# Substitutions in a minibinder against archaeal histone A

The surface that the binder covered on archaeal histone A, from Candidatus Heimdallarchaeota archaeon LC_3, was mostly helical, with a patch of aromatic and aliphatic side chains bordered by polar residues and a short loop. Nothing was assayed: the structures and all effects on binding were computed predictions.

Target sequence: MSKKGKKAAPAAAKSSRRRSSRSKGQAFASAKVEKLIREAGAFRVSSGAIKALNDLLGERGLEVARYSVEIARNSGRRTIKETDVTLSASK

Starting minibinder, 83 residues: SYRRQLEDSVETLRGLARRNPALFQEVSIIHFKRIAKEATPADRGAVREALRQMRELIREAGVNDPELKREYDRLYREFVENQ

Predicted starting complex, target first:
């Protein structure tokens, strides 16, 4: 067996899966946020900048999502539709 | 398509008109301002039909807001009366 056997020693598996994953921490994977900043033309990106943008995106996203939920609910629906989001984003 | 987006928006607003006239008024203003920004002359037919339905919904909701009326009248002049 030339490959390392399955060392299922994933200390990581002890896992944050049960922890407050739905709390108001970072909304998005830091690598995705960094990628966005680089697509905008950034040459170097600090970890503080990634964190700051991640927080802003999360706050704006939740704001739009909450208004979308209000629109859908008051329209007699439980499913959020694209139009709920696009109307909310235009507010 | 833009026509479909307008149809979906009107259906959402129809639900609001029955259930929450205050929110209906607020979202209707957003809807009209978005049309004013995005619609082109090619969209005239879709905008005209959306406005026809919105007039009925505004009447049904019983809302009478100066900003809502102003935004409706602006689109009516541009897409129904002119061109």
């Amino acid at each position: 067996m030339s490959k390392k056997g399955k060392k299922a020693a994933p200390a990581a598996a002890k896992s944050s899966r049960r922890r407050s994953s739905r709390s108001k921490g970072q909304a998005f994977a830091s690598a995705k946020v960094e990628k966005l900043i680089r697509e905008a033309g950034a040459f170097r990106v600090s970890s503080g900048a990634i964190k700051a943008l991640n927080d802003l995106l999360g706050e704006r996203g939740l704001e739009v999502a909450r208004y979308s939920v209000e629109i859908a609910r008051n329209s007699g629906r439980r499913t959020i539709k694209e139009t709920d989001v696009t109307l909310s984003a235009s507010k | 398509s833009y026509r479909r987006q307008l149809e979906d928006s009107v259906e959402t607003l129809r639900g609001l008109a029955r259930r929450n006239p205050a929110l209906f008024q607020e979202v209707s203003i957003i809807h009209f301002k978005r049309i004013a920004k995005e619609a082109t002359p090619a969209d005239r037919g879709a905008v005209r039909e959306a406005l026809r339905q919105m007039r009925e919904l505004i009447r049904e909701a019983g809302v009478n807001d100066p900003e809502l009326k102003r935004e409706y009248d602006r689109l009516y002049r541009e897409f129904v009366e002119n061109q």

On binder helix 1, Asp8 and Ser9 met target Thr83, Thr12 hydrogen-bonded to Ser75 and Arg77, and Leu16 lay against Ile71, Asn74 and Ser75. Binder Arg19 and the loop residue Asn20 also reached Asn74. Along binder helix 2, Leu23, Glu26, Val27 and Ile30 covered the target patch around Tyr67, Ile71 and Leu87, while Arg34 hydrogen-bonded to Thr86. Each step applied substitutions, chosen by a script, to the best design so far, called the reference.

## Step 1: D8E/T12W/H31F

D8E/T12W/H31F was predicted to bind far more weakly than the starting design and was discarded. Binder Asp8 had rested on target Thr83, Thr12 had bonded to Ser75 and Arg77, and His31 had only grazed Leu87. The variant could not be placed reliably on the target. A bulky tryptophan may have fitted poorly beside the target loop, but the substitutions were not tested separately.

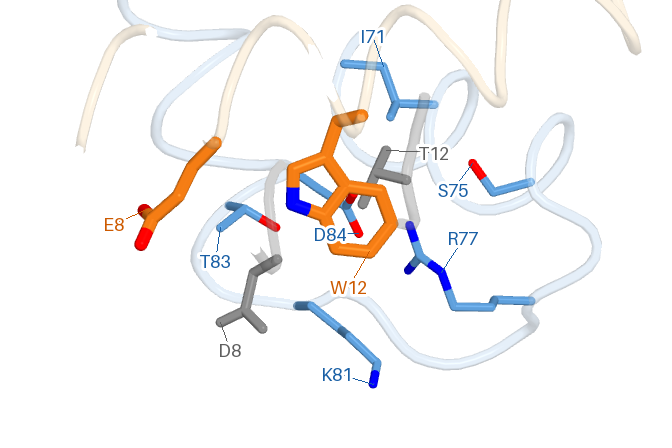
T12W and D8E, with old side chains in gray, new ones in orange, and target residues including Ser75, Arg77 and Thr83 in blue. The close-ups each come from a single predicted structure, whose polar contacts are dashed; the description keeps to bonds found in a majority of the models.

## Step 2: R19N

With R19N, predicted affinity increased, and the variant became the reference. At the end of binder helix 1, arginine had stretched across target Asn74, Ser75 and Gly76 and hydrogen-bonded to the Ser75 backbone. Asparagine gave up that packing and bonded to the Asn74 backbone instead. A short, neutral amide perhaps secured a backbone bond with less flexibility to lose.

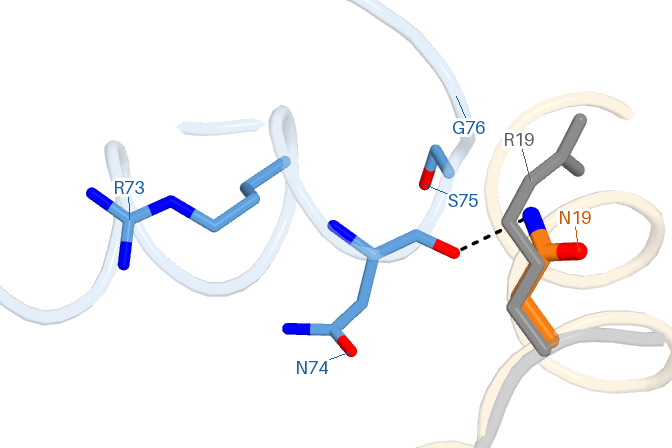
R19N beside target Arg73, Asn74, Ser75 and Gly76.

## Step 3: S9M/N19S/E26Q

The combination S9M/N19S/E26Q was predicted to be very harmful and was rejected. Each replaced binder residue had made a hydrogen bond: Ser9 to target Thr83, Asn19 to the Asn74 backbone, and Glu26 to Tyr67. Glu26 had also formed a salt bridge with target Lys91, which neutral glutamine cannot make. No dependable arrangement of the complex emerged, possibly because several polar contacts were disturbed together.

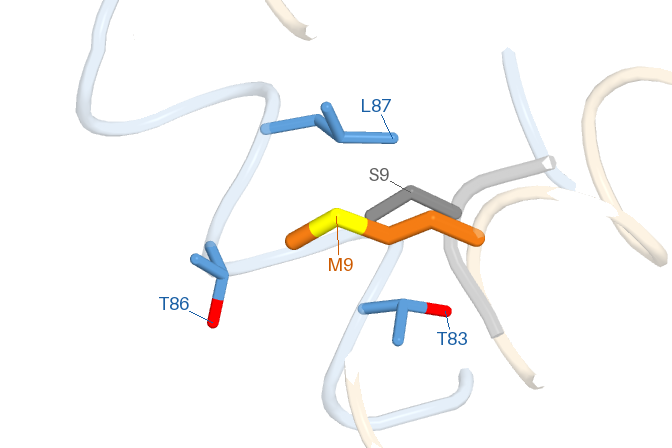
S9M near target Thr83, Thr86 and Leu87.

## Step 4: L16I

L16I was predicted to be harmless, binding about as well as the reference, and was not adopted. In helix 1, isoleucine kept leucine's contacts with target Asn74 and Ser75 but no longer reached Ile71. The position appeared to tolerate a differently branched hydrophobic side chain of the same size.

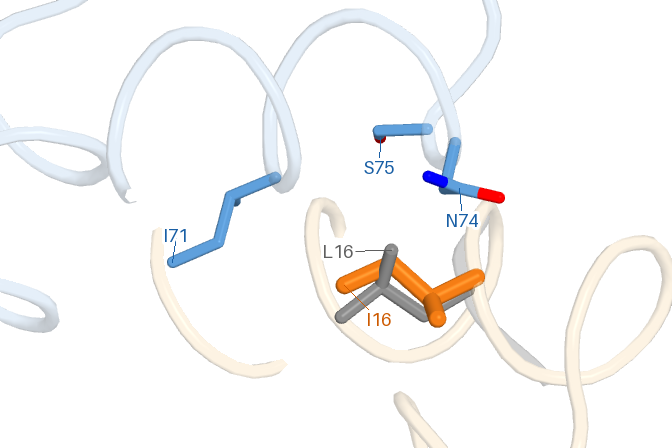
L16I with target Ile71, Asn74 and Ser75.

## Step 5: L23R

Predicted affinity decreased sharply with L23R, so leucine stayed. In helix 2, it had lain against target Tyr67 and Asn74. Arginine retained Tyr67 and gained a salt bridge with Glu70, but lost Asn74. The charge pair seemingly could not compensate for the loss of nonpolar packing along this target helix.

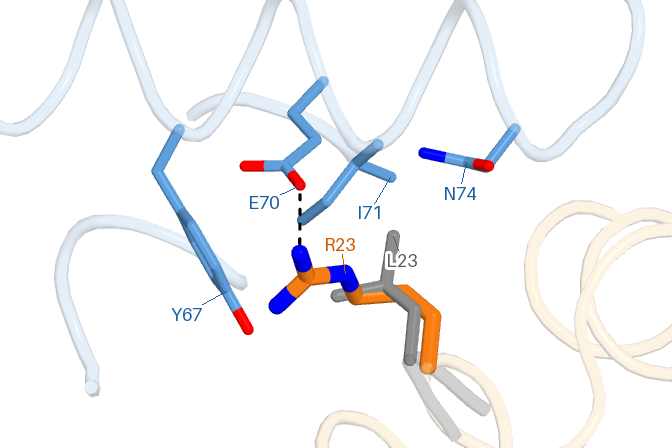
L23R facing target Tyr67, Glu70, Ile71 and Asn74.

## Step 6: S9L/T12Q/L16M

The S9L/T12Q/L16M variant was predicted to bind much worse and was set aside. Binder Ser9 had bonded to target Thr83, Thr12 had bonded to Ser75 and Arg77, and Leu16 had covered Ile71, Asn74 and Ser75. The variant's placement was too uncertain to assign new contacts. Longer side chains all along this face may have kept helix 1 from settling against the target.

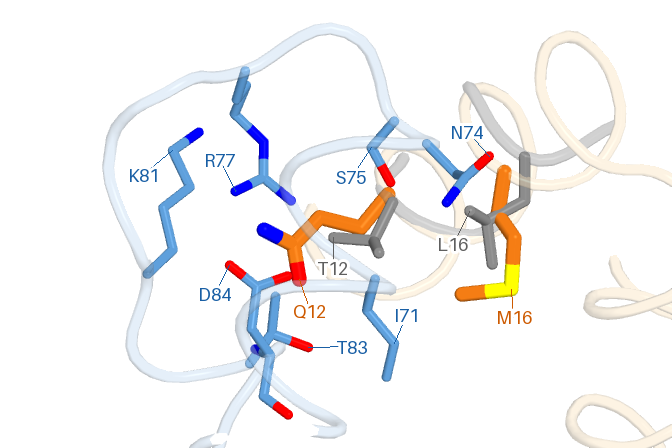
T12Q and L16M, with the variant laid onto the earlier design's pose, near target Ile71, Asn74, Ser75 and Arg77.

## Step 7: L23F/R34K

L23F/R34K was predicted to bind more tightly and became the reference, alongside the earlier R19N. Binder Phe23 kept leucine's contacts with target Tyr67 and Asn74 and added Glu70 and Ile71. Binder Lys34 rested on Thr86 and Ser90, giving up arginine's hydrogen bonds to Thr86 and its contact with Leu87. Binder Val27 also lost Leu87. The broad aromatic ring plausibly outweighed these losses, although neither substitution was tested alone.

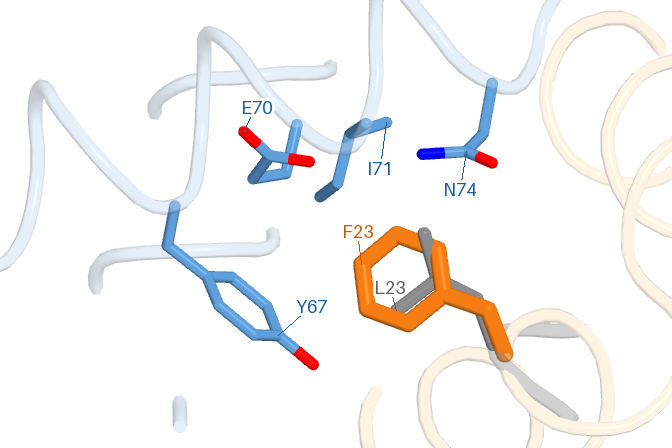
L23F facing target Tyr67, Glu70, Ile71 and Asn74.

## Step 8: N20Q/I30Q

With N20Q/I30Q, the design was predicted to bind far more weakly, and the reference stood. Binder Asn20 had hydrogen-bonded to target Asn74 from the loop, and Ile30 had sat among Tyr67, Leu87, Ser90 and Lys91. The prediction settled on no clear binding mode. Either lengthening the loop amide or putting a polar group against Tyr67 and Leu87 could have been responsible.

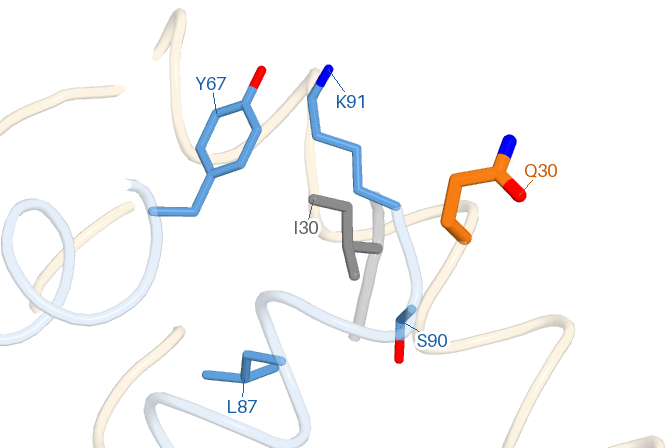
I30Q among target Tyr67, Leu87, Ser90 and Lys91.

## Step 9: S9T/F23Y/E26D

S9T/F23Y/E26D greatly decreased predicted affinity and was not retained. Binder Thr9 kept the bond to target Thr83 and added Leu87, while Thr12 gained Thr83 and Val27 traded Ile71 for Leu87. However, binder Tyr23, Val27 and Ile30 all lost target Tyr67, and the shorter Asp26 held no lasting contact. Chemically conservative substitutions thus appeared, together, to loosen helix 2 from Tyr67.

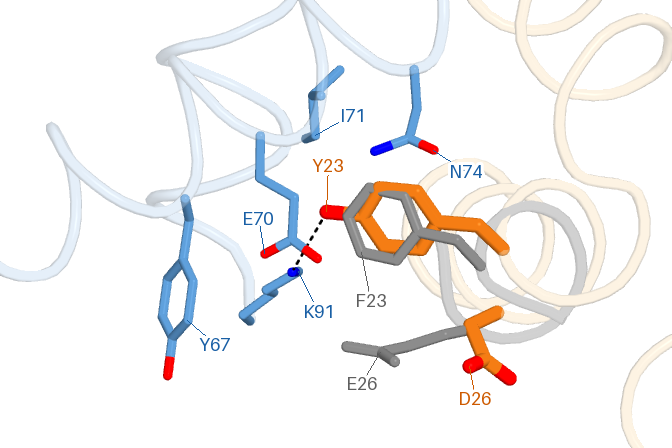
F23Y and E26D with target Tyr67, Glu70, Ile71, Asn74 and Lys91.

## Step 10: F23I/E26I/I30R

The set F23I/E26I/I30R was predicted to be strongly harmful and was dropped. Binder Ile23 reached only target Asn74, and Ile26 merely brushed Tyr67, without glutamate's hydrogen bond. Binder Arg30 bonded to the backbone of Leu87 and Ser88 but no longer packed against Leu87, which Val27 now met. Binder Leu16 lost Ser75, and Lys34 lost Ser90. The new bonds apparently did not repay the thinner packing.

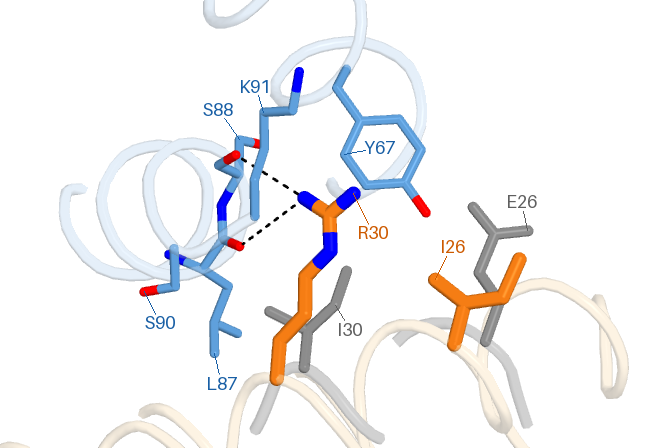
I30R and E26I near target Tyr67, Leu87, Ser88, Ser90 and Lys91.

## Step 11: L16I/F23R/K34F

L16I/F23R/K34F was predicted to bind far worse, leaving the reference unchanged. Binder Arg23 exchanged the ring's packing for a salt bridge with target Glu70, Ile16 lost Ile71, and Phe34 kept only Thr86. Binder Gln5 and Asp8 gained target Glu82 and Thr83, respectively, but Ser9 lost its hydrogen bond and Val27 left Tyr67 and Ile71. Given steps 4 and 5, Arg23 was a likelier cause than Ile16, while the role of Phe34 remained unresolved.

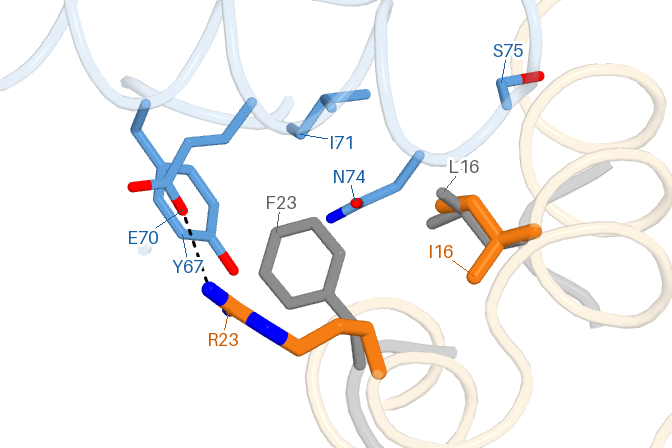
F23R and L16I with target Tyr67, Glu70, Ile71, Asn74 and Ser75.

## Step 12: N19D

Predicted affinity decreased steeply with N19D, and Asn19 was kept. Its hydrogen bond to the target Asn74 backbone could not be followed in the variant, which lacked a trustworthy docked structure. Aspartate resembles asparagine in shape, but its charged side chain cannot donate a hydrogen bond. Both arginine and asparagine can, which suggested that this position needed a donor facing the target's backbone carbonyls.

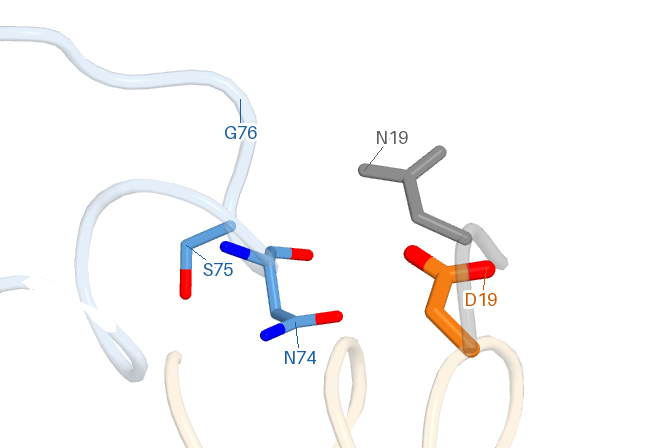
N19D beside target Asn74, Ser75 and Gly76.

## Step 13: K34H

The K34H variant was predicted to bind much more weakly and was rejected. Lys34 in helix 2 had lain along target Thr86 and Ser90, whereas with histidine the binder's position became uncertain. A short, rigid ring may have been unable to follow this edge of the site as flexible lysine and arginine did.

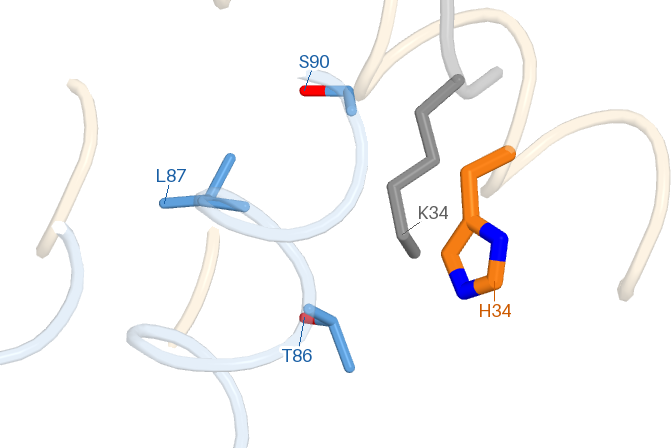
K34H near target Thr86, Leu87 and Ser90.

## Step 14: G15A/F23E/K34R

Together, G15A/F23E/K34R were predicted to be very harmful, and none was carried forward. Binder Gly15 had only skimmed target Asn74 and Ser75, and position 34, next to Thr86, regained an arginine that earlier references had tolerated. No reliable complex was obtained. Suspicion fell mainly on Glu23, which removed the aromatic packing and would have brought a negative charge near target Glu70, though its effect was not isolated.

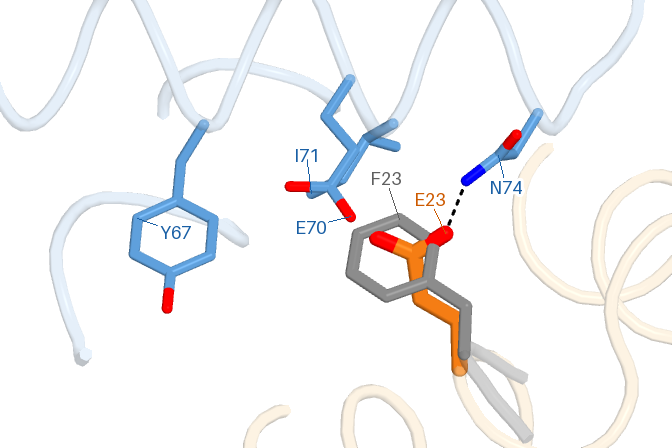
F23E facing target Tyr67, Glu70, Ile71 and Asn74.

## Step 15: E26V/K37H

E26V/K37H was predicted to bind worse and was not adopted. Binder Glu26 had both packed against and hydrogen-bonded to target Tyr67, whereas valine scarcely reached it. Binder Val27 also lost Tyr67, although Thr12 gained Thr83. His37 lost only lysine's faint contact with target Ser90, so the weakened hold on Tyr67 seemed the likelier explanation.

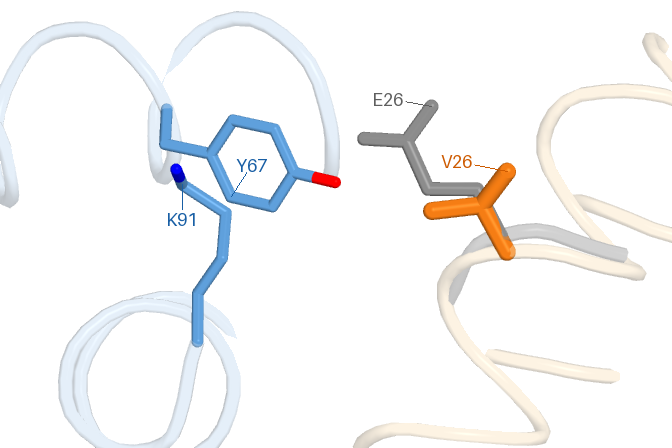
E26V with target Tyr67 and Lys91.

## Step 16: S9V/L16I/H31F

With S9V/L16I/H31F, the design was predicted to bind more tightly and became the reference. Binder Val9 packed against target Thr83 in place of serine's hydrogen bond, while Asp8 gained packing and a hydrogen bond there, plus a salt bridge with Lys81. Binder Phe31 settled against Leu87, which histidine had only grazed, and Ile16 this time kept all of leucine's contacts. Binder Val27 lost Tyr67, and Ile30 lost Ser90. Since L16I alone had been neutral, the gain plausibly came from covering Leu87 or from the rearrangement around Thr83.

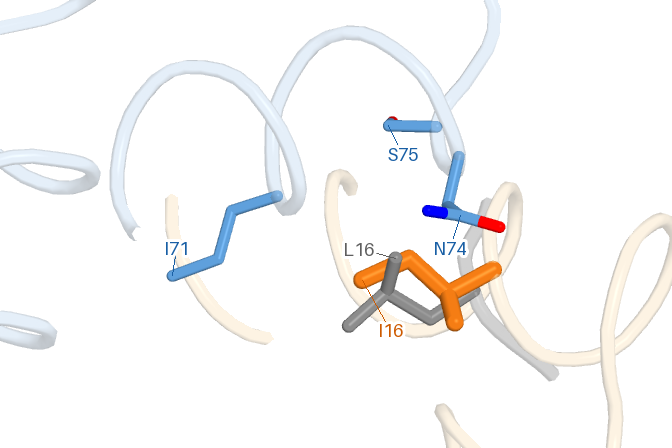
L16I against target Ile71, Asn74 and Ser75.

## The design carrying S9V/L16I/R19N/L23F/H31F/R34K

The best design combined the substitutions of steps 2, 7 and 16. It was predicted to bind far better than the starting design, and its interface was modelled with confidence.

Final sequence: SYRRQLEDVVETLRGIARNNPAFFQEVSIIFFKKIAKEATPADRGAVREALRQMRELIREAGVNDPELKREYDRLYREFVENQ

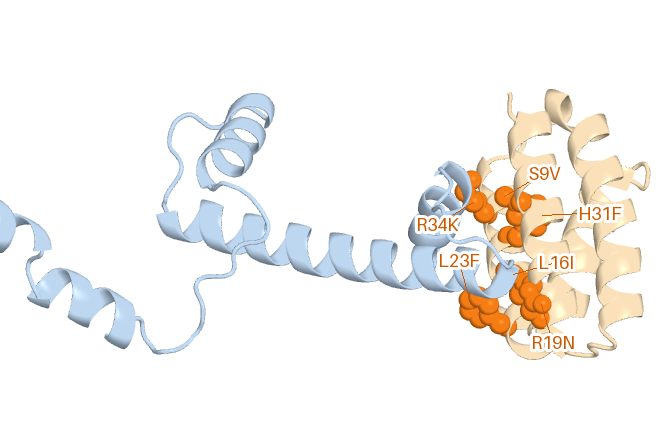
The whole final complex, with the target in pale blue, the binder in pale orange, and side chains that differ from the start as orange spheres.

## What the predictions favored

The predictions favored a hydrophobic center over target Tyr67, Ile71 and Leu87. In the binder, this meant phenylalanine at 23, leucine or isoleucine at 16, and Val27, Ile30 and Phe31 along helix 2, although both phenylalanines were supported only in combination with other substitutions.

Around that center, they favored polar binder residues of suitable reach: Asn19 and Asn20 at target Asn74, Glu26 at Tyr67, Thr12 at Ser75 and Arg77, and Asp8 at Lys81 and Thr83. A small side chain at 9 suited Thr83, and a long, flexible one at 34 suited Thr86.

The clearest choices to avoid, each predicted to be very harmful alone, were aspartate at 19, arginine at 23 and histidine at 34. Combined substitutions also argued, less directly, against large residues at 9 and 12, polar ones at 30, and shorter or nonpolar ones at 26. Keeping helix 2 packed around target Tyr67 appeared to matter more for predicted affinity than adding a salt bridge to Glu70.